Engineer: The target is a YopX protein domain-containing protein from an unclassified Paenibacillus: MRNIKFRGKRVDNGEWVHGYLIGEDVIVGEIVEWDSEYFCTEFWQKVDPATVGQFIDLPNYGVWEGDIYEFTRPWSNGALERGVVKCTEHAEWAVNAWMLTGIYEHGKPIGNIHDNPELLQGENKLG

The starting nanobody, numbered sequentially along its chain, is: QVQLQESGGGLVQAGGSLRLSCAASGRISDFDALGWYRQAPGKERELVATITSRGLPNYADSVRGRFTIARDNAKNTVYLQMNSLNPEDTAVYYCNAIRLLYAERRVKQYWGQGTQVTVSS

This is the structural model for those sequences.
Amino acid sequence: MRNIKFRGKRVDNGEWVHGYLIGEDVIVGEIVEWDSEYFCTEFWQKVDPATVGQFIDLPNYGVWEGDIYEFTRPWSNGALERGVVKCTEHAEWAVNAWMLTGIYEHGKPIGNIHDNPELLQGENKLG
Amino acid sequence: QVQLQESGGGLVQAGGSLRLSCAASGRISDFDALGWYRQAPGKERELVATITSRGLPNYADSVRGRFTIARDNAKNTVYLQMNSLNPEDTAVYYCNAIRLLYAERRVKQYWGQGTQVTVSS
């Protein structure tokens, strides 16, 4: 069974966990036991729902919702832009006004909004 | 106990739209998540979309932007609106509901019997 991958910060220690999201706030590992009504997983971690982000599997790149992505704007002679990877109201991935599919090859994640909020403060002042 | 019944499947031309419904025999507000899965012939069942009790949707990348999941707690029904269909969307679509058993660290799940969606070229 293919599942969408997520990350979130554990409520018990603040560390990241990666896996499969159930409900709003539980990330679990792979299924290890099951029957017709139940399954159990490798691990079960309650997370802070505000930190939950989906994995975005792009060709040759891995990006997370909530990453702070820094990229060279197309046709800009090397101008750098940074912003948060977010889902638009049309269910598409974007960084600022740019669709992620159009810019991801020209940049990289430099942090995320949960660990590195200060990276956005500098961008706001610069931009 | 809780039974899920899909409806709305059928044959549709490529580029068309279809809306699936899943009626629950109990209150859908009692579940931690509701979702749609699909299984094409010779393939494993795969996640299409989920929606939490508070209405937060999540989508597989292959359907993002084309499919919309919605819930109606008053009617105990979850919907999947499928737009811009292509032949690769041909599959049996299953409704799924999930209850978290926090104390036991187990997941209880419920499945419908499935509804066939066939997209012709």

Analyst: All structures and changes in binding here are computed predictions, and none is confirmed by measurement.

Engineer: The first trial makes Leu100Lys, Arg105Ser and Val107Ile in the binder's CDR3. All three original residues touch target Trp44. Leu100 also meets target Ile22 and Val26, and Val107 meets Ile22 and Phe39. What happens?

Analyst: The variant is inferior to the start by the score, with no reliable pose. Putting a charged lysine in a hydrophobic patch is a plausible cause, though the swaps aren't separated.

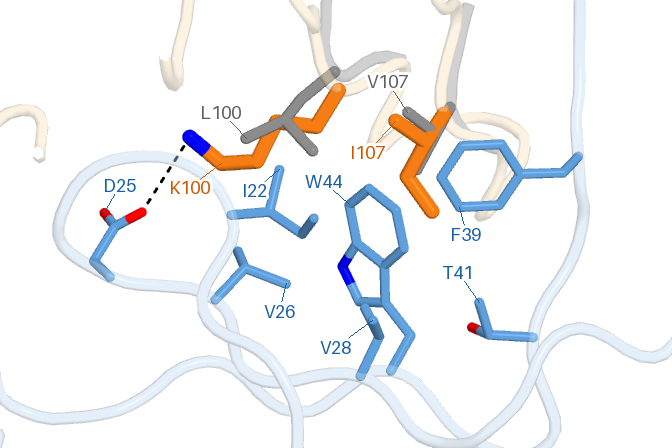
Val107Ile and Leu100Lys near target Ile22, Phe39 and Trp44, with old side chains gray, new ones orange and target residues blue. These views use one predicted model apiece and draw its polar contacts as dashes; the text follows the consensus of the predictions, so the two can differ.

Engineer: What about Leu100Trp in that patch, with Leu101Phe, whose leucine rests on target Tyr38?

Analyst: Binding is far less likely, by the model. No dependable structure emerges, so I can only suggest that the larger rings crowd the site.

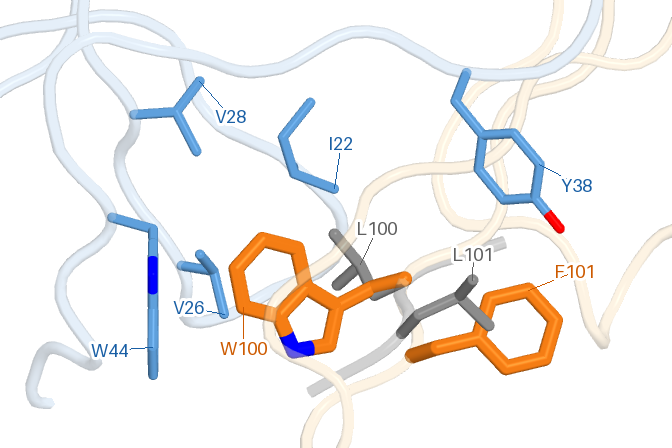
Leu100Trp and Leu101Phe near target Val26, Tyr38 and Trp44.

Engineer: And Leu101Asn with Tyr102Lys, replacing residues that lie against target Tyr38 and Val26?

Analyst: That is far inferior by the score, and its placement is uncertain. Polar replacements probably cover those nonpolar surfaces poorly.

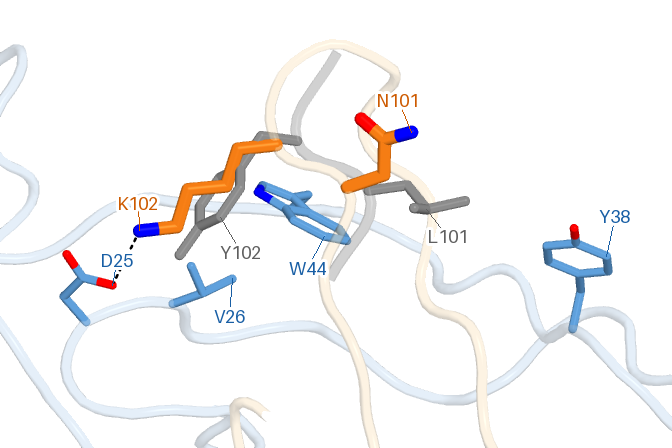
Tyr102Lys and Leu101Asn near target Asp25, Val26 and Tyr38.

Engineer: Next are Arg54Tyr in CDR2 and Lys108Thr in CDR3. The arginine forms a salt bridge with target Glu24, and the lysine touches target Tyr38.

Analyst: By the model, this is much less likely to bind. There is no trustworthy pose, but losing positive charge near an acidic surface may contribute.

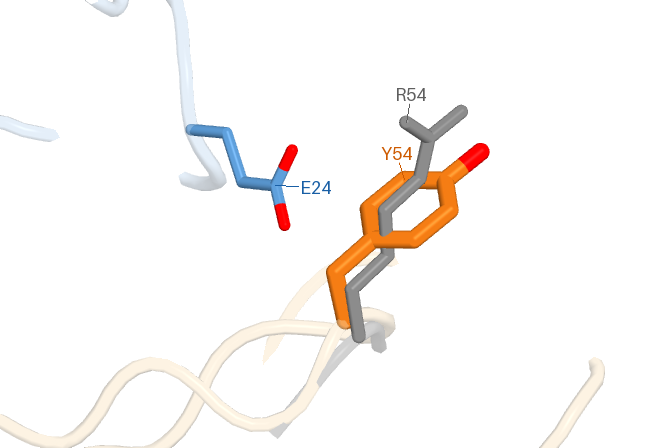
Arg54Tyr beside target Glu24, overlaid on the earlier design's pose.

Engineer: Suppose Lys108Thr comes with Arg54Glu and Thr52Glu, whose threonine sits against target Gly23 and Glu24?

Analyst: The result is far inferior by the score, so the start remains the current lead. The geometry is unresolved, though both new glutamates could repel target Glu24.

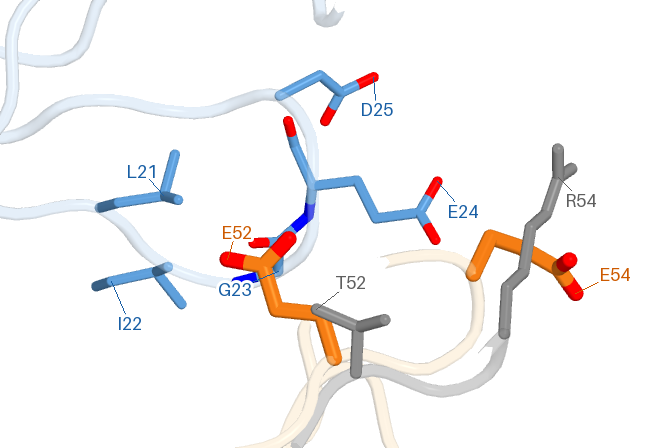
Thr52Glu and Arg54Glu near target Gly23, Glu24 and Asp25, overlaid on the earlier design's pose.

Engineer: How about Leu56Arg and Asn58Leu in CDR2? Leu56 has no steady partner, and Asn58 touches target Phe6.

Analyst: This pair is far superior by the score and joins the current lead. Arg56 forms a salt bridge with target Glu65, while Leu58 covers target Ile4 and Phe6. Together they appear to outweigh losing binder Glu46's salt bridge to target Arg2 and binder Tyr59's hydrogen bond to target Gln54.

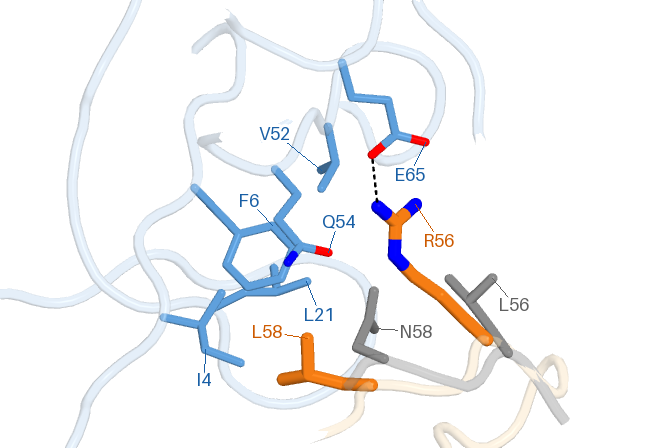
Asn58Leu and Leu56Arg near target Ile4, Phe6 and Glu65.

Engineer: Arg56Leu and Leu58Ser now change those same positions, alongside Tyr102Thr. In the current lead, the tyrosine hydrogen-bonds to target Asp25 and touches Val26.

Analyst: The model makes binding far less likely. The bridge to target Glu65 disappears, Ser58 only grazes its neighbors, and Thr102 just brushes target Trp44. Any of these losses could matter.

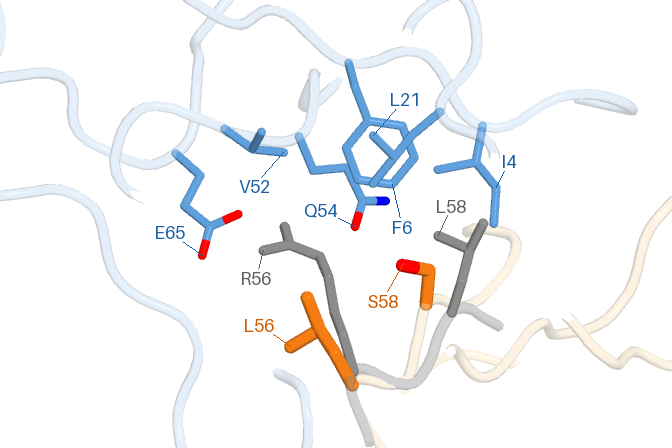
Leu58Ser and Arg56Leu near target Ile4, Phe6 and Glu65.

Engineer: What does Leu58Phe do alone, where the leucine meets target Ile4 and Phe6?

Analyst: It is inferior by the score. The ring keeps target Phe6 but trades Ile4 for Leu21, and binder Thr52 loses target Gly23. Despite new hydrogen bonds nearby, the bulk may shift CDR2 unfavorably.

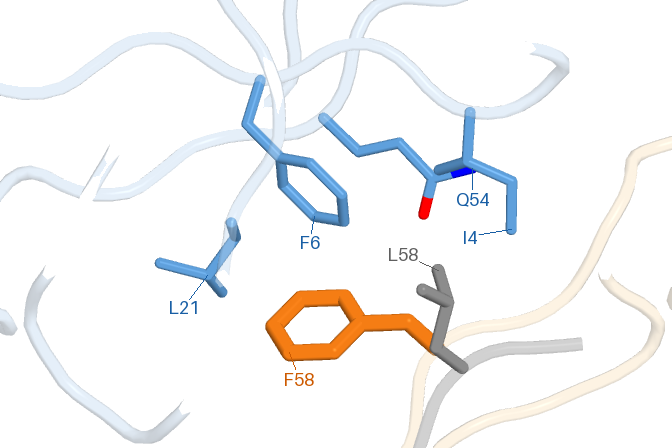
Leu58Phe among target Ile4, Phe6 and Leu21.

Engineer: And Tyr102Pro, replacing the ring that reaches target Asp25 and Val26?

Analyst: That design is less likely to bind, by the model. Proline loses both contacts and only skims target Trp44, suggesting that the tyrosine's reach matters. It may also constrain the loop.

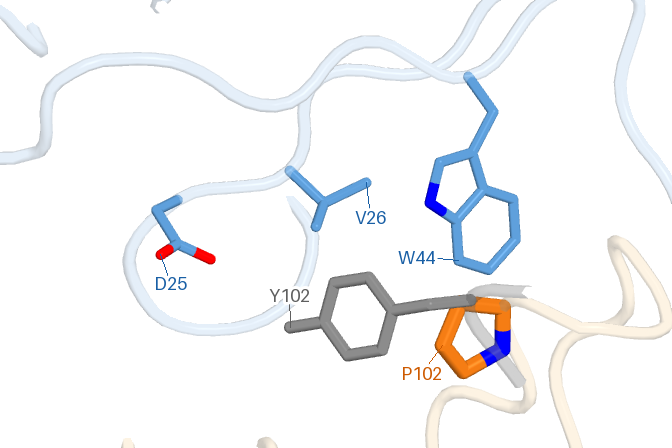
Tyr102Pro near target Asp25, Val26 and Trp44.

Engineer: Now Tyr102Thr comes with Arg105Gly and Arg106Ile. Arg105 lies on target Trp44, and Arg106 on target Tyr38 and Cys40.

Analyst: By the score, it is far inferior. All three replacements make only glancing contact, and binder Val107 loses target Ile22. The longer side chains probably help seat the loop.

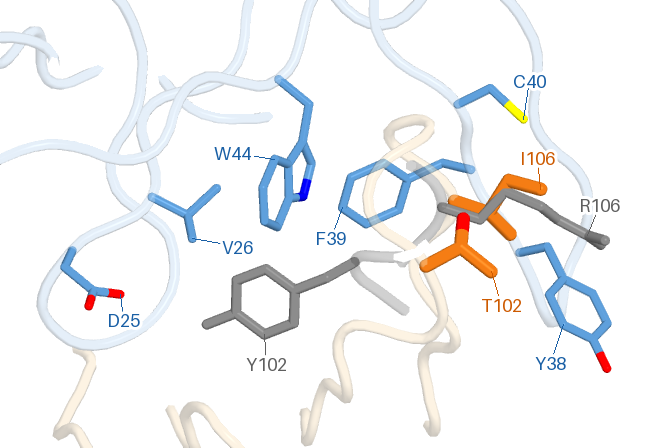
Arg106Ile and Tyr102Thr near target Val26, Tyr38, Cys40 and Trp44.

Engineer: What of Thr52Lys, at the contact with target Gly23 and Glu24?

Analyst: It is about level by the score and isn't kept. Lysine touches the same residues without forming a salt bridge, which may be why its charge adds little.

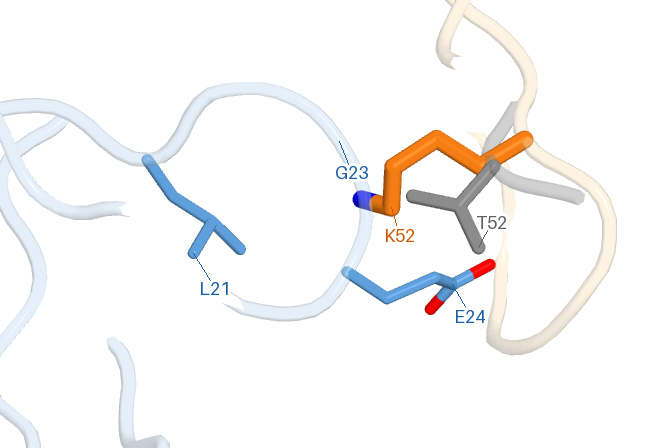
Thr52Lys beside target Gly23 and Glu24.

Engineer: Take Ser53His with Arg106Lys. The CDR2 serine hydrogen-bonds to target Glu24, and the arginine rests on target Tyr38 and Cys40.

Analyst: Binding is about as likely, by the model, and the current lead stands. His53 hardly reaches target Glu24, while Lys106 preserves the arginine's contacts. The serine's bond seems dispensable.

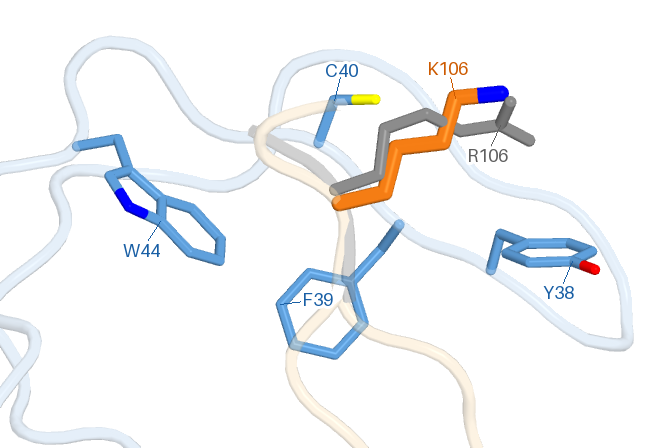
Arg106Lys beside target Tyr38 and Cys40.

Engineer: In CDR1, Ala33 scarcely contacts target Gly23. How does Ala33Gln fare?

Analyst: It is superior by the score and becomes the current lead. Glutamine hydrogen-bonds to the backbone of target Gly23, and binder Tyr102 gains contact with target Trp44. The longer polar side chain probably spans a gap that alanine cannot.

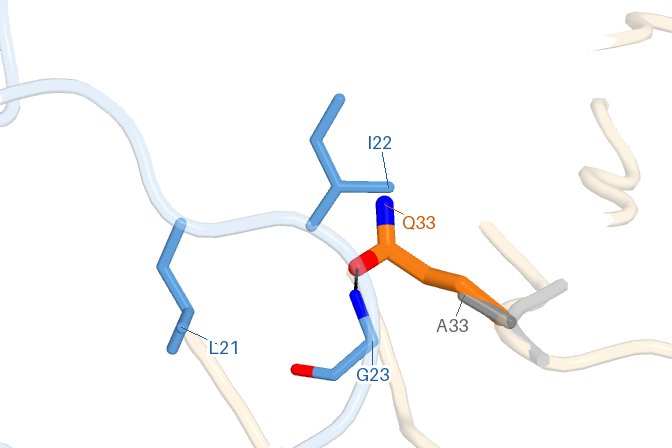
Ala33Gln near target Ile22 and Gly23.

Engineer: Then Leu101Tyr and Arg105Asp, whose original residues lean on target Tyr38 and Trp44, respectively?

Analyst: This one is much less likely to bind, by the model. Asp105 touches and hydrogen-bonds to target Trp44, but Tyr101 leaves target Tyr38, and binder Tyr102 loses Trp44. The lost packing seems to outweigh the new bond.

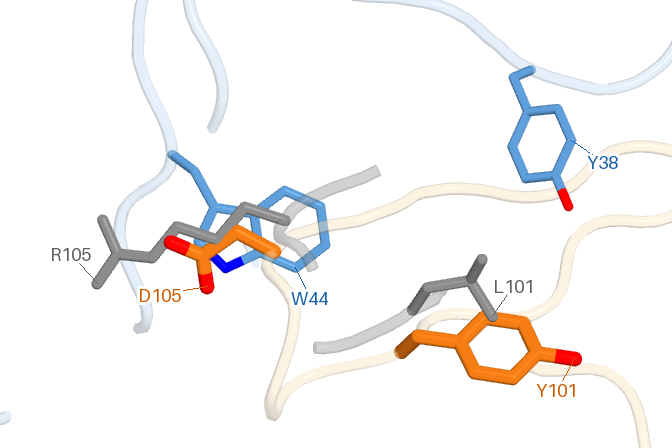
Arg105Asp and Leu101Tyr near target Tyr38 and Trp44.

Engineer: And Thr52Ser? The threonine now hydrogen-bonds to target Glu24, besides touching it and Gly23.

Analyst: The score is essentially unchanged, so threonine stays. Serine gives up target Gly23 but retains the Glu24 interactions, suggesting that the methyl group matters little.

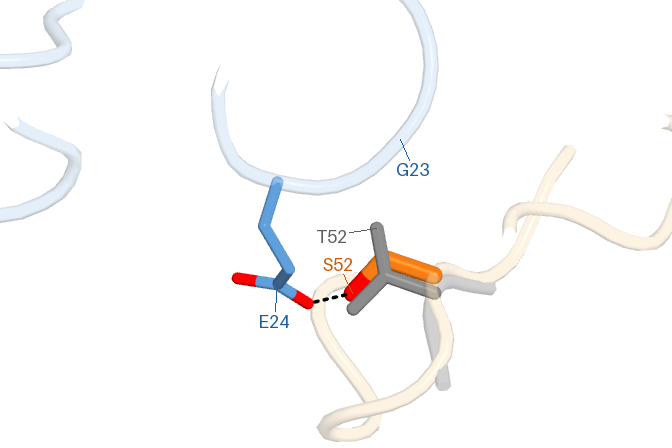
Thr52Ser beside target Gly23 and Glu24.

Engineer: What about Tyr102Phe with Arg106Lys? The tyrosine engages target Asp25, Val26 and Trp44, and the arginine target Tyr38 and Cys40.

Analyst: The pair is inferior by the score. Both retain their packing, but the hydrogen bond to target Asp25 goes, as does binder Ile98's contact with target Ile22. Since Arg106Lys appears tolerated in the earlier pairing, the missing hydroxyl is the likelier cause.

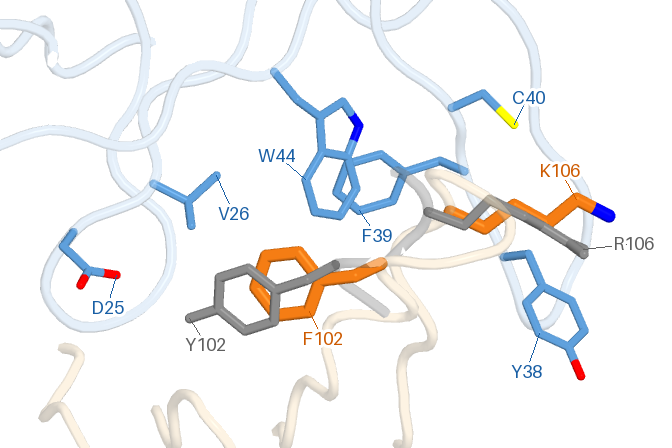
Arg106Lys and Tyr102Phe near target Asp25, Val26, Tyr38 and Trp44.

Engineer: Consider Leu58Asn with Ile98Glu and Gln109Arg in CDR3. Leu58 touches target Ile4 and Phe6, and Ile98 target Ile22. Gln109 rests on target Phe39 and pairs backbones with Glu37.

Analyst: This is more likely to bind, by the model, and all three are kept. Glu98 forms a salt bridge with target Arg2, Arg109 preserves the glutamine's contacts, and Asn58 retains only target Phe6. Binder Tyr59 also regains its bond to target Gln54. The salt bridge is a plausible contributor, but no swap is isolated.

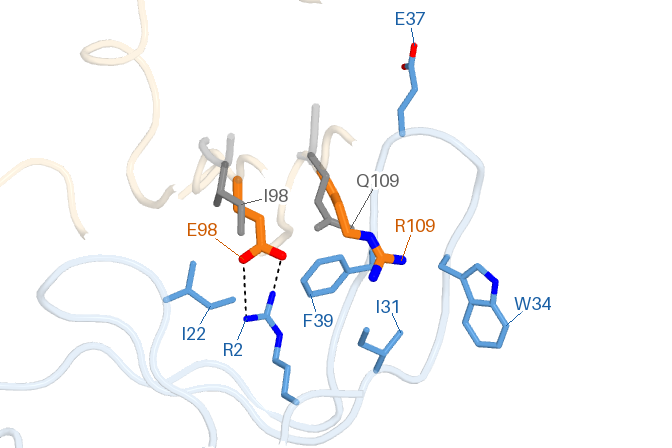
Gln109Arg and Ile98Glu near target Arg2, Ile22, Glu37 and Phe39.

Engineer: Which design is best overall?

Analyst: The one carrying Ala33Gln, Leu56Arg, Ile98Glu and Gln109Arg, with position 58 back to asparagine. It has a confidently predicted interface and is far superior to the start by the score: QVQLQESGGGLVQAGGSLRLSCAASGRISDFDQLGWYRQAPGKERELVATITSRGRPNYADSVRGRFTIARDNAKNTVYLQMNSLNPEDTAVYYCNAERLLYAERRVKRYWGQGTQVTVSS

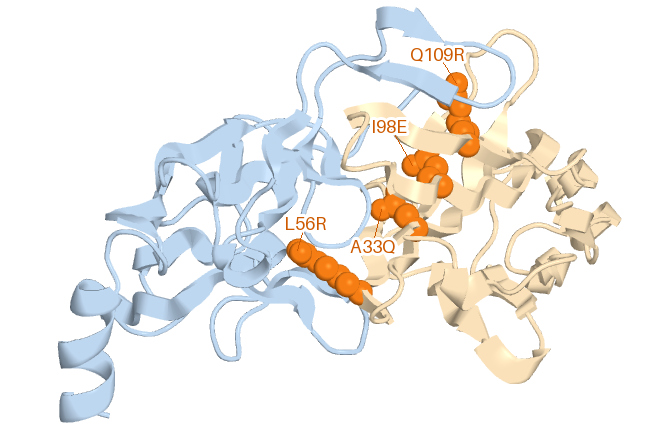
The whole final complex, with the target pale blue, the binder pale orange and side chains that differ from the start as orange spheres.

Engineer: What does this target want from a binder?

Analyst: The predictions favor a CDR3 that covers target Ile22, Val26, Tyr38, Phe39 and Trp44. On the binder, that means aliphatic residues at 100, 101 and 107, long side chains at 105 and 106, and Tyr102 with its hydroxyl toward target Asp25.

Around that core, they favor matched polar partners: binder Gln33 for the backbone of target Gly23, Arg54 near target Glu24, Arg56 for target Glu65, and Glu98 for target Arg2. Of these, only Gln33 is supported by a lone swap. Binder position 52 tolerates threonine, serine or lysine, and 58 appears to accept asparagine or leucine.

They disfavor phenylalanine at binder position 58 and proline at 102. Combined swaps also argue against lysine or tryptophan at 100, aromatic or polar replacements at 101, shortening 105 and 106, and acidic residues facing target Glu24.